Student: The target is a DksA/TraR C4-type zinc finger protein from Sphingopyxis: MHNLSEIRAGLVARLDRLAAQVERLESQQRVPLDDDSGEQAIEREDDETIDAQQSAAAAEMKAVRLAIARLDAGHYGLCTACGIPIDAARLEAVPHAAHCIECEREFGGG

The starting binder is an antibody Fv: VH: EVQLVESGGGLVQPGGSLRLSCAASGFTVSDDYMHWVRKAPGKGLEWVARILLEVGSIRYADSVKGRFTISADTSKNTAYLQMNSLRAEDTAVYYCSRDPITRFPGLDYWGQGTLVTVSS VL: DIQMTQSPSSLSASVGDRVTITCRASQDIGDELAWYQEKPGKAPKLLIYSDTSLESGVPSRFSGSRSGTDFTLTISSLQPEDFATYYCQQGFITRFTFGQGTKVEIK

Predicted complex (target, then binder):
Amino acid sequence: MHNLSEIRAGLVARLDRLAAQVERLESQQRVPLDDDSGEQAIEREDDETIDAQQSAAAAEMKAVRLAIARLDAGHYGLCTACGIPIDAARLEAVPHAAHCIECEREFGGG
Amino acid sequence: EVQLVESGGGLVQPGGSLRLSCAASGFTVSDDYMHWVRKAPGKGLEWVARILLEVGSIRYADSVKGRFTISADTSKNTAYLQMNSLRAEDTAVYYCSRDPITRFPGLDYWGQGTLVTVSS
Amino acid sequence: DIQMTQSPSSLSASVGDRVTITCRASQDIGDELAWYQEKPGKAPKLLIYSDTSLESGVPSRFSGSRSGTDFTLTISSLQPEDFATYYCQQGFITRFTFGQGTKVEIK
């Protein structure tokens, strides 16, 4: 069981790791496109994949920031949809989880 | 009340060095992102660097990477920008600013700025 | 880096006019956009964060909106103190970028 100070430090470290991931993806995008339309199409496809990876990282960064805000407000570990405590094993695996497993299934595709 | 006060600007020759300070009050510099942003004469705002001291996270703009070093000292509640190998294009008003980690991005408090002039 | 294309570069308007300033991102940045006001001789002031959230103490005549990668700052009824240069800024990724700025002049 981690105290709140340790949980917060882990969330902040996760935020930094995500930011570093985004920076690595940005450096891959800096190569100039050439005039060959075939190579431009290939580079555009790589750009779309990198954009999707950046968007996924940004969404997780937002979720981590919101988890830090909940922790600072004294609400860490409560489902934002129903208010019930989130299972400890779920928070250990996903420290930034905002929903209990029941509410998360309602947002899932299945 | 949150306040940020920059100091250390001045006139320096190309290739020279200068250290800027940003004294903070009303919050702890290690808890939020601290940024440096500059505004060159006749130009817009340009982000320079950021630090989150709590985890040692530092980022620089490409234009200053390898020449500038951002740091912070919690005992003095102060952020710093060490500027080496200065060039004429580094001439600007330099601002420090705070970016709360919980609602990033948003530079919510700014100092009044300190002028750096790089001229031979 | 993510390019932020801000328009117009300048505009003139009368007190009471509705003013809009547009900022276009070169890629999807979600809601990771802020707006700032800069007056001569003063530091920039945060107006809007997270594309639509009004900073504390900022008059309600300021508002932000988004359509895809197009972001708009609106001043619903221009006041004399609103003469300033306005900047958008993306913070989607680790290296921030600002738009070029829009100078609003009062007729």

How does it sit?

Tutor: It lies across the target's helices. The heavy chain covers V12, L15, I68 and A69, the light chain reaches V22 and A58, and salt bridges form with R8, D16, E23, E26, R30, K62 and R65. Numbering is sequential along each chain; I mark binder residues heavy or light, and unmarked ones are the target's. Our verdicts on binding come from modelled structures, so both are computed rather than measured.

Student: Heavy I101, in CDR-H3, nestles against V12, L15 and I68. Describe the change in predicted affinity from heavy I101V.

Tutor: Predicted affinity falls sharply, and the design has no reliable placement. Valine is just one carbon smaller, so this hydrophobic patch probably needs isoleucine's full reach.

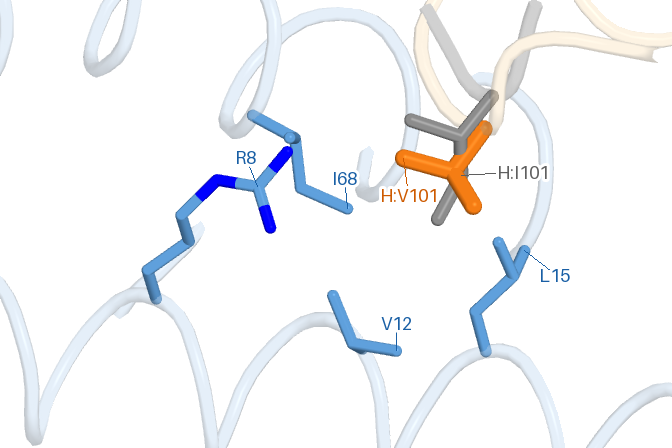
Heavy I101V beside R8, V12, L15 and I68, with the old side chain gray, the new one orange and target residues blue. The close-ups each come from a single predicted structure, whose polar contacts are dashed; a bond that most other predictions lack is treated as absent in the text.

Student: In CDR-H2, heavy R50 grazes A19, heavy V55 touches V12, and heavy S57 hydrogen-bonds to D16. With heavy R50Y, V55S and S57T, does the binder hold on as well?

Tutor: Yes, about as well, by prediction. The tyrosine finds no lasting contact, the serine rests against D16, and the threonine keeps the hydrogen bond. Heavy E54 now touches V12, perhaps compensating for the valine. The starting design remains the current lead.

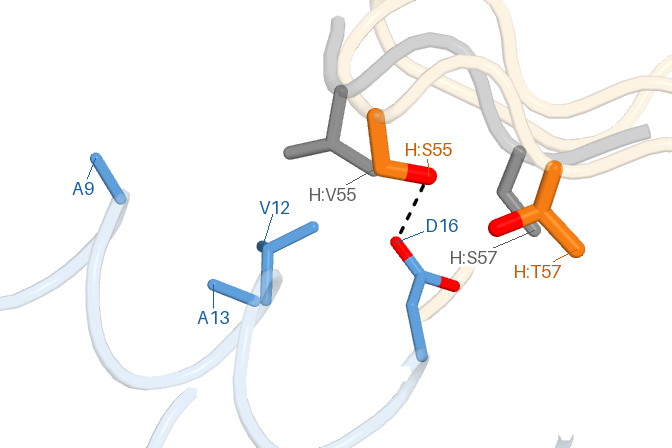
Heavy V55S and S57T near A9, V12, A13 and D16.

Student: Heavy D99 has no lasting target contact, and light Q27 hydrogen-bonds to Q54. What's the likely effect of heavy D99E with light Q27Y?

Tutor: Likely a gain in binding, and both swaps enter the current lead. Heavy E99 forms a salt bridge with R65, while light E32 loses its own. Light Y27 hydrogen-bonds to S55 and the backbone of D51. Longer side chains plausibly help in both places, but neither can be credited alone.

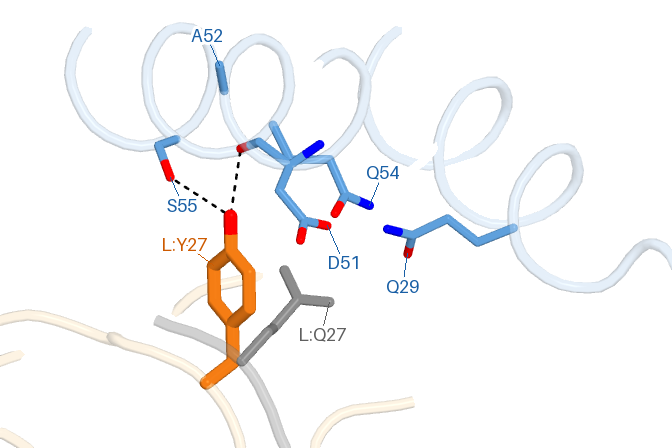
Light Q27Y among Q29, D51, A52, Q54 and S55.

Student: Heavy Y33, in CDR-H1, now leans on R65. Does heavy Y33R reduce affinity?

Tutor: Yes, predicted affinity drops steeply, with no dependable binding arrangement. Trading an aromatic ring for a positive charge beside R65 may both spoil the fit and cause repulsion.

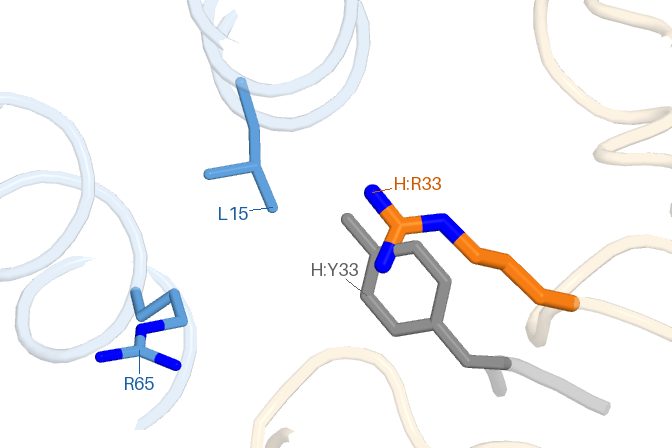
Heavy Y33R with L15 and R65.

Student: Light D31, in CDR-L1, forms a salt bridge with K62. How does predicted affinity change with light D31G?

Tutor: It falls. Glycine makes no lasting contact, the binder shifts, and salt bridges from heavy R59 to E26 and heavy K65 to E23 disappear too. The acid probably helps hold the binder's orientation.

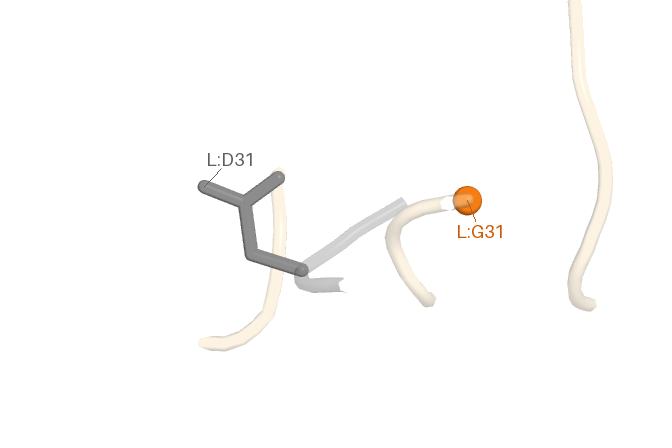
Light D31G, with the old binder laid onto the new pose and no target residue close enough to draw.

Student: Heavy R50 skims A19, and light F92, in CDR-L3, rests on A58. Does a design with heavy R50H and light F92I hold on as well?

Tutor: No, it is predicted to hold on far less well, and its position is uncertain. Heavy R50 was replaced earlier without evident cost, which casts suspicion on losing the phenylalanine ring, though histidine could be harmful too.

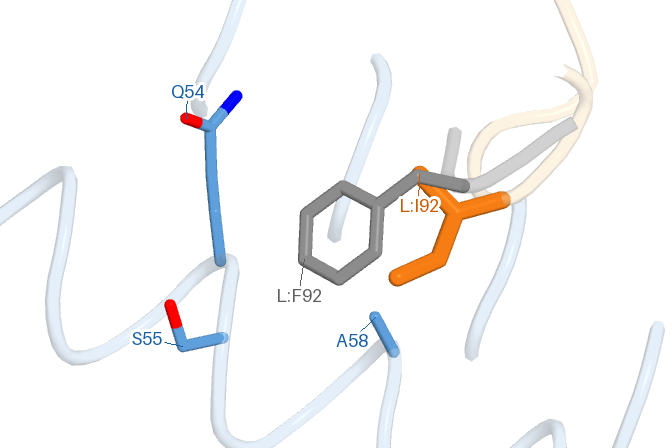
Light F92I laid onto the earlier design's pose, near Q54, S55 and A58.

Student: What's the likely effect of light D31N with light F92S, where the old residues meet K62 and A58 respectively?

Tutor: Likely a large loss in binding, with no convincing complex. Asparagine lacks the charge to pair with K62, and serine offers little nonpolar surface. Either or both could be responsible.

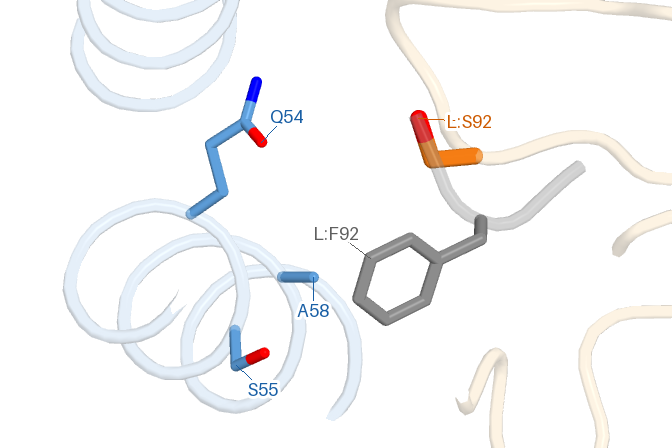
Light F92S laid onto the earlier design's pose, beside Q54, S55 and A58.

Student: Heavy T102 sits against I68 and A69. Does heavy T102I reduce affinity?

Tutor: Yes, expected affinity decreases greatly, and no trustworthy placement emerges. Nonpolar neighbours make isoleucine look attractive, but there may be no room for it, or threonine's hydroxyl may support the loop.

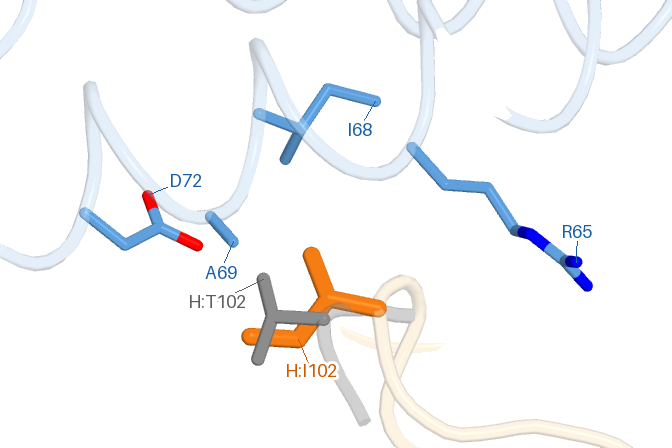
Heavy T102I amid R65, I68, A69 and D72.

Student: Light T94 contacts A19. Describe the predicted change from light T94S.

Tutor: Predicted affinity rises, and this becomes the current lead. Serine only brushes A19 and E23, but heavy R50 gains a salt bridge with D16, heavy V55 meets A13, and heavy I101 regains V12. Some contacts go, including the bridge from heavy R59 to E26. Removing a methyl group may let the heavy chain settle closer to that helix.

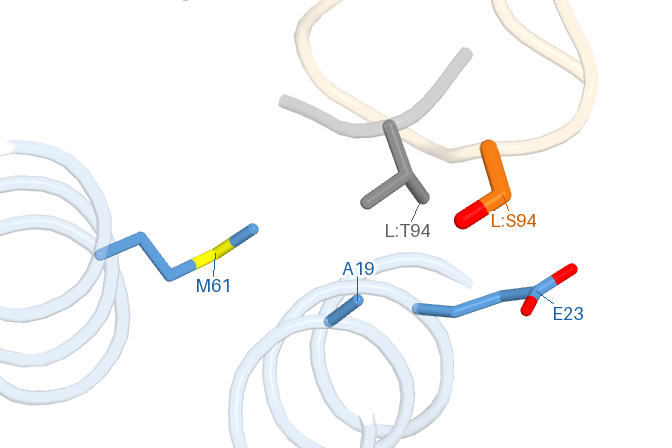
Light T94S with A19, E23 and M61.

Student: Heavy Y33 is now only in faint contact with L15 and R65. Does the heavy Y33W design hold on as well?

Tutor: No, its modelled hold is much weaker. Tryptophan makes no lasting target contact, and heavy P100 loses its backbone hydrogen bond to R65, although other contacts appear. Since arginine also fares badly, tyrosine's particular shape may support the neighbouring CDR-H3 loop.

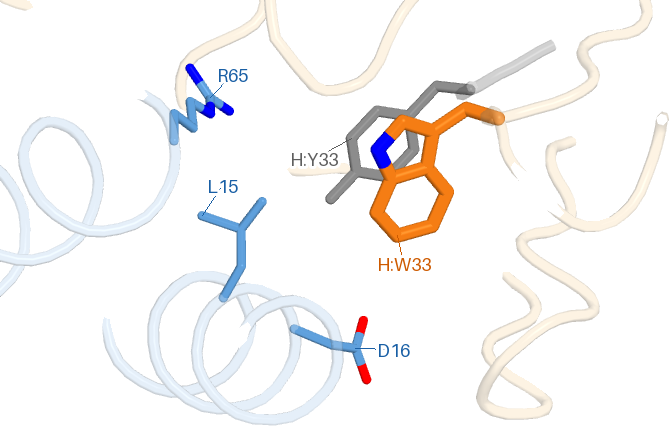
Heavy Y33W near L15, D16 and R65.

Student: Heavy R59 forms a salt bridge with E23, and light S94 brushes A19 and E23. What's the likely effect of heavy R59S with light S94G?

Tutor: Likely a major loss in binding, leaving the complex poorly defined. Serine cannot replace the charge facing E23, and glycine may loosen CDR-L3. Their shares cannot be separated.

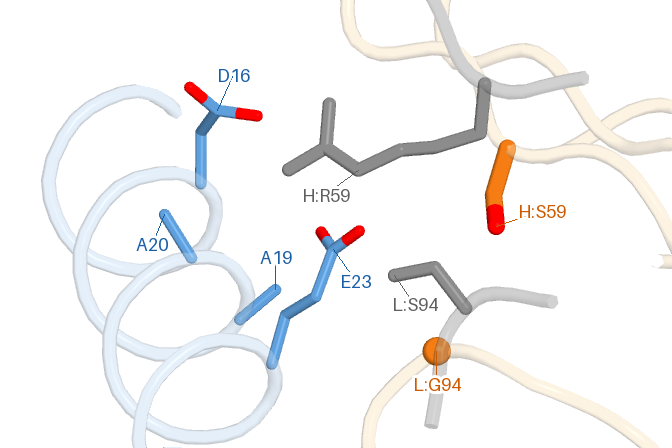
Heavy R59S and light S94G with D16, A19, A20 and E23.

Student: Heavy S57 hydrogen-bonds to D16, and light R95 lies against E23. Do heavy S57A and light R95W reduce affinity?

Tutor: Yes, computed affinity decreases severely, with no credible placement. Together they remove a hydroxyl and a positive charge from an acidic face while adding a bulky ring. Any of those could matter.

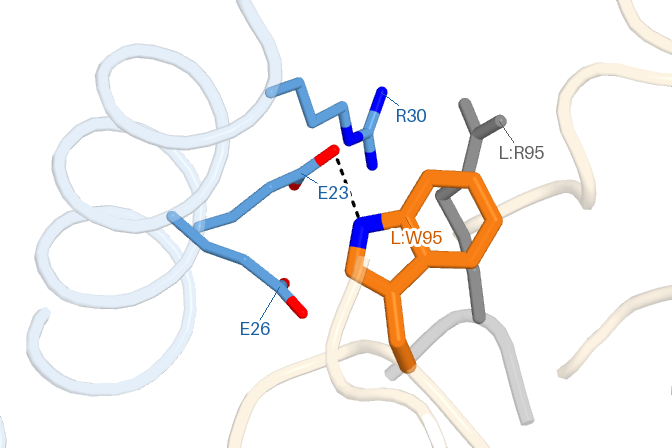
Light R95W beside E23, E26 and R30.

Student: Heavy E54 pairs with R8 and touches V12. Light Y27 now lies along E26, Q29 and Q54, hydrogen-bonding to both glutamines, while light F92 meets V22 and Q54. What do heavy E54S, light Y27Q and light F92Y do to predicted affinity?

Tutor: It holds roughly steady, so the current lead stays. The serine grazes V12, the glutamine has no lasting contact, and the tyrosine rests on A58. The binder shifts, and new contacts such as heavy R59 with E26 may offset the losses. Notably, this design keeps an aromatic ring at light 92, unlike the two poor performers altered there.

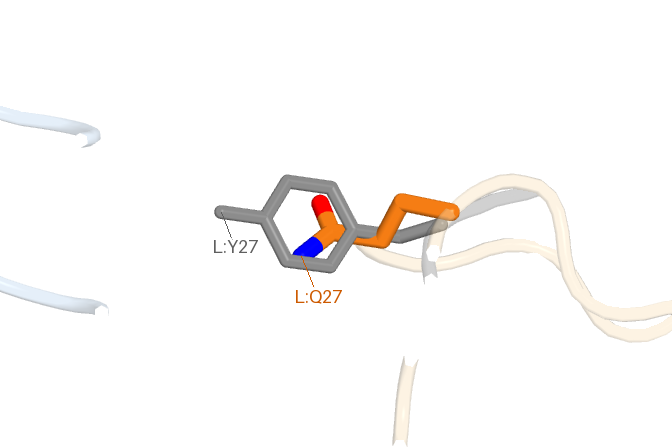
Light Y27Q, with the old binder laid onto the new pose and no target residue near enough to draw.

Student: Heavy S57 has that hydrogen bond to D16. With heavy S57R, does the binder hold on as well?

Tutor: No, it is expected to hold on less well. Arginine does form salt bridges with D16 and E23, and touches A19 and A20. But the binder moves: heavy R50 loses D16, heavy V55 loses A13, and heavy I101 loses V12. A small hydroxyl side chain probably allows a better overall fit.

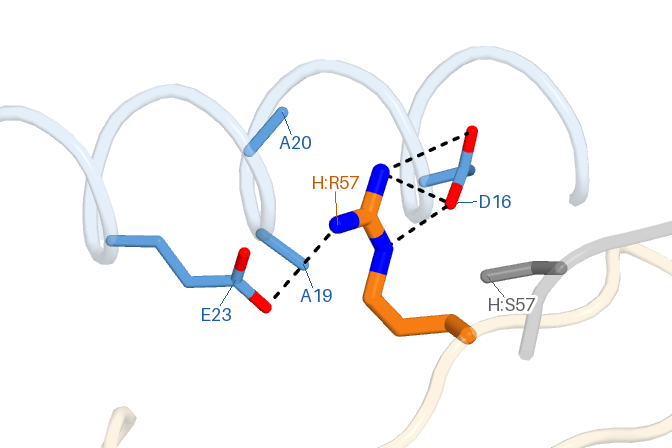
Heavy S57R with D16, A19, A20 and E23.

Student: Heavy P100 makes a backbone hydrogen bond to R65, heavy F104 skims R65, and light G91 has no lasting target contact. What's the likely effect of heavy P100Q, heavy F104Q and light G91T?

Tutor: Likely a gain in binding, and all three join the current lead. Heavy Q100 keeps the backbone bond, heavy Q104 lies against K62, and light T91 still stays off the target. Heavy I101 loses a backbone bond to R65. Glutamine may suit these charged surroundings better than phenylalanine, but the contacts don't clearly explain the gain or single out a swap.

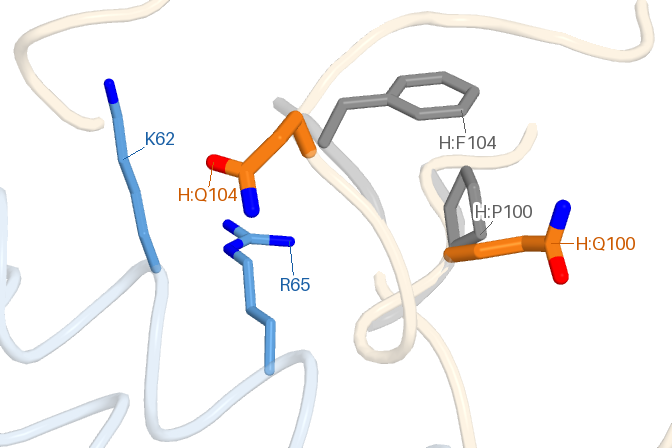
Heavy F104Q and P100Q beside K62 and R65.

Student: Heavy Q100 has the backbone bond to R65, and heavy Q104 touches K62. Do heavy Q100E and Q104W reduce affinity?

Tutor: Yes, predicted affinity decreases. Both contacts persist, so they don't account for the loss. The glutamate gains no salt bridge despite the basic residues nearby, and tryptophan may be too bulky.

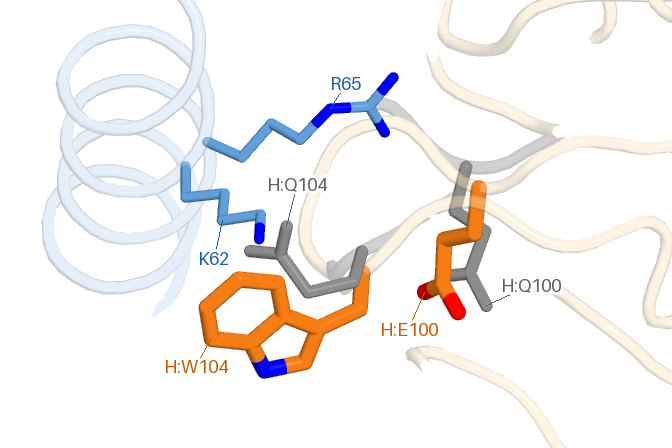
Heavy Q104W and Q100E beside K62 and R65.

Student: Which design is best overall?

Tutor: The current lead, carrying heavy D99E, P100Q and F104Q with light Q27Y, G91T and T94S. It is predicted to bind far better than the start, with a confidently modelled interface.

Its sequence is: VH: EVQLVESGGGLVQPGGSLRLSCAASGFTVSDDYMHWVRKAPGKGLEWVARILLEVGSIRYADSVKGRFTISADTSKNTAYLQMNSLRAEDTAVYYCSREQITRQPGLDYWGQGTLVTVSS VL: DIQMTQSPSSLSASVGDRVTITCRASYDIGDELAWYQEKPGKAPKLLIYSDTSLESGVPSRFSGSRSGTDFTLTISSLQPEDFATYYCQQTFISRFTFGQGTKVEIK

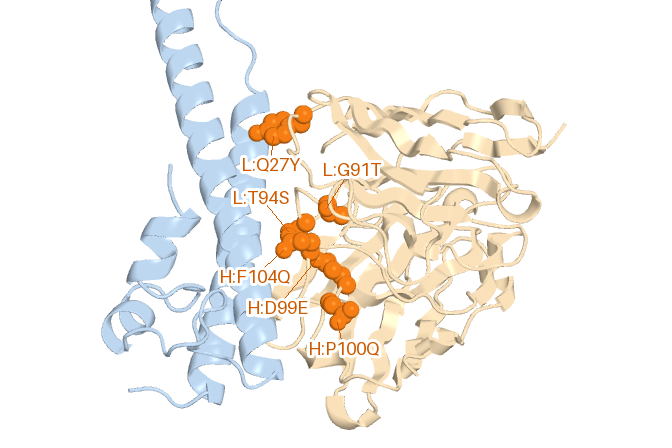
The whole final complex, with the target pale blue, the binder pale orange and side chains that differ from the start as orange spheres.

Student: So what does this target want from a binder?

Tutor: The predictions favor a closely fitted CDR-H3, with isoleucine at heavy 101 against V12, L15 and I68, and threonine at heavy 102 against I68 and A69. They also favor keeping tyrosine at heavy 33 and using serine at light 94.

Around that core, they favor matched charges. Light D31 faces K62, heavy E99 faces R65, and heavy R59 and light R95 face E23, though only light D31 is tested alone. Designs with a small hydroxyl at heavy 57 for D16, an aromatic ring at light 92, and glutamines at heavy 100 and 104 fare well. Heavy E54 and light Y27 make contacts but appear replaceable, at least in combination.

The predictions argue against shortening heavy I101, enlarging heavy T102, putting arginine or tryptophan at heavy 33, or removing the acid opposite K62. They also disfavor arginine at heavy 57, where new salt bridges seem to come at the expense of the wider fit.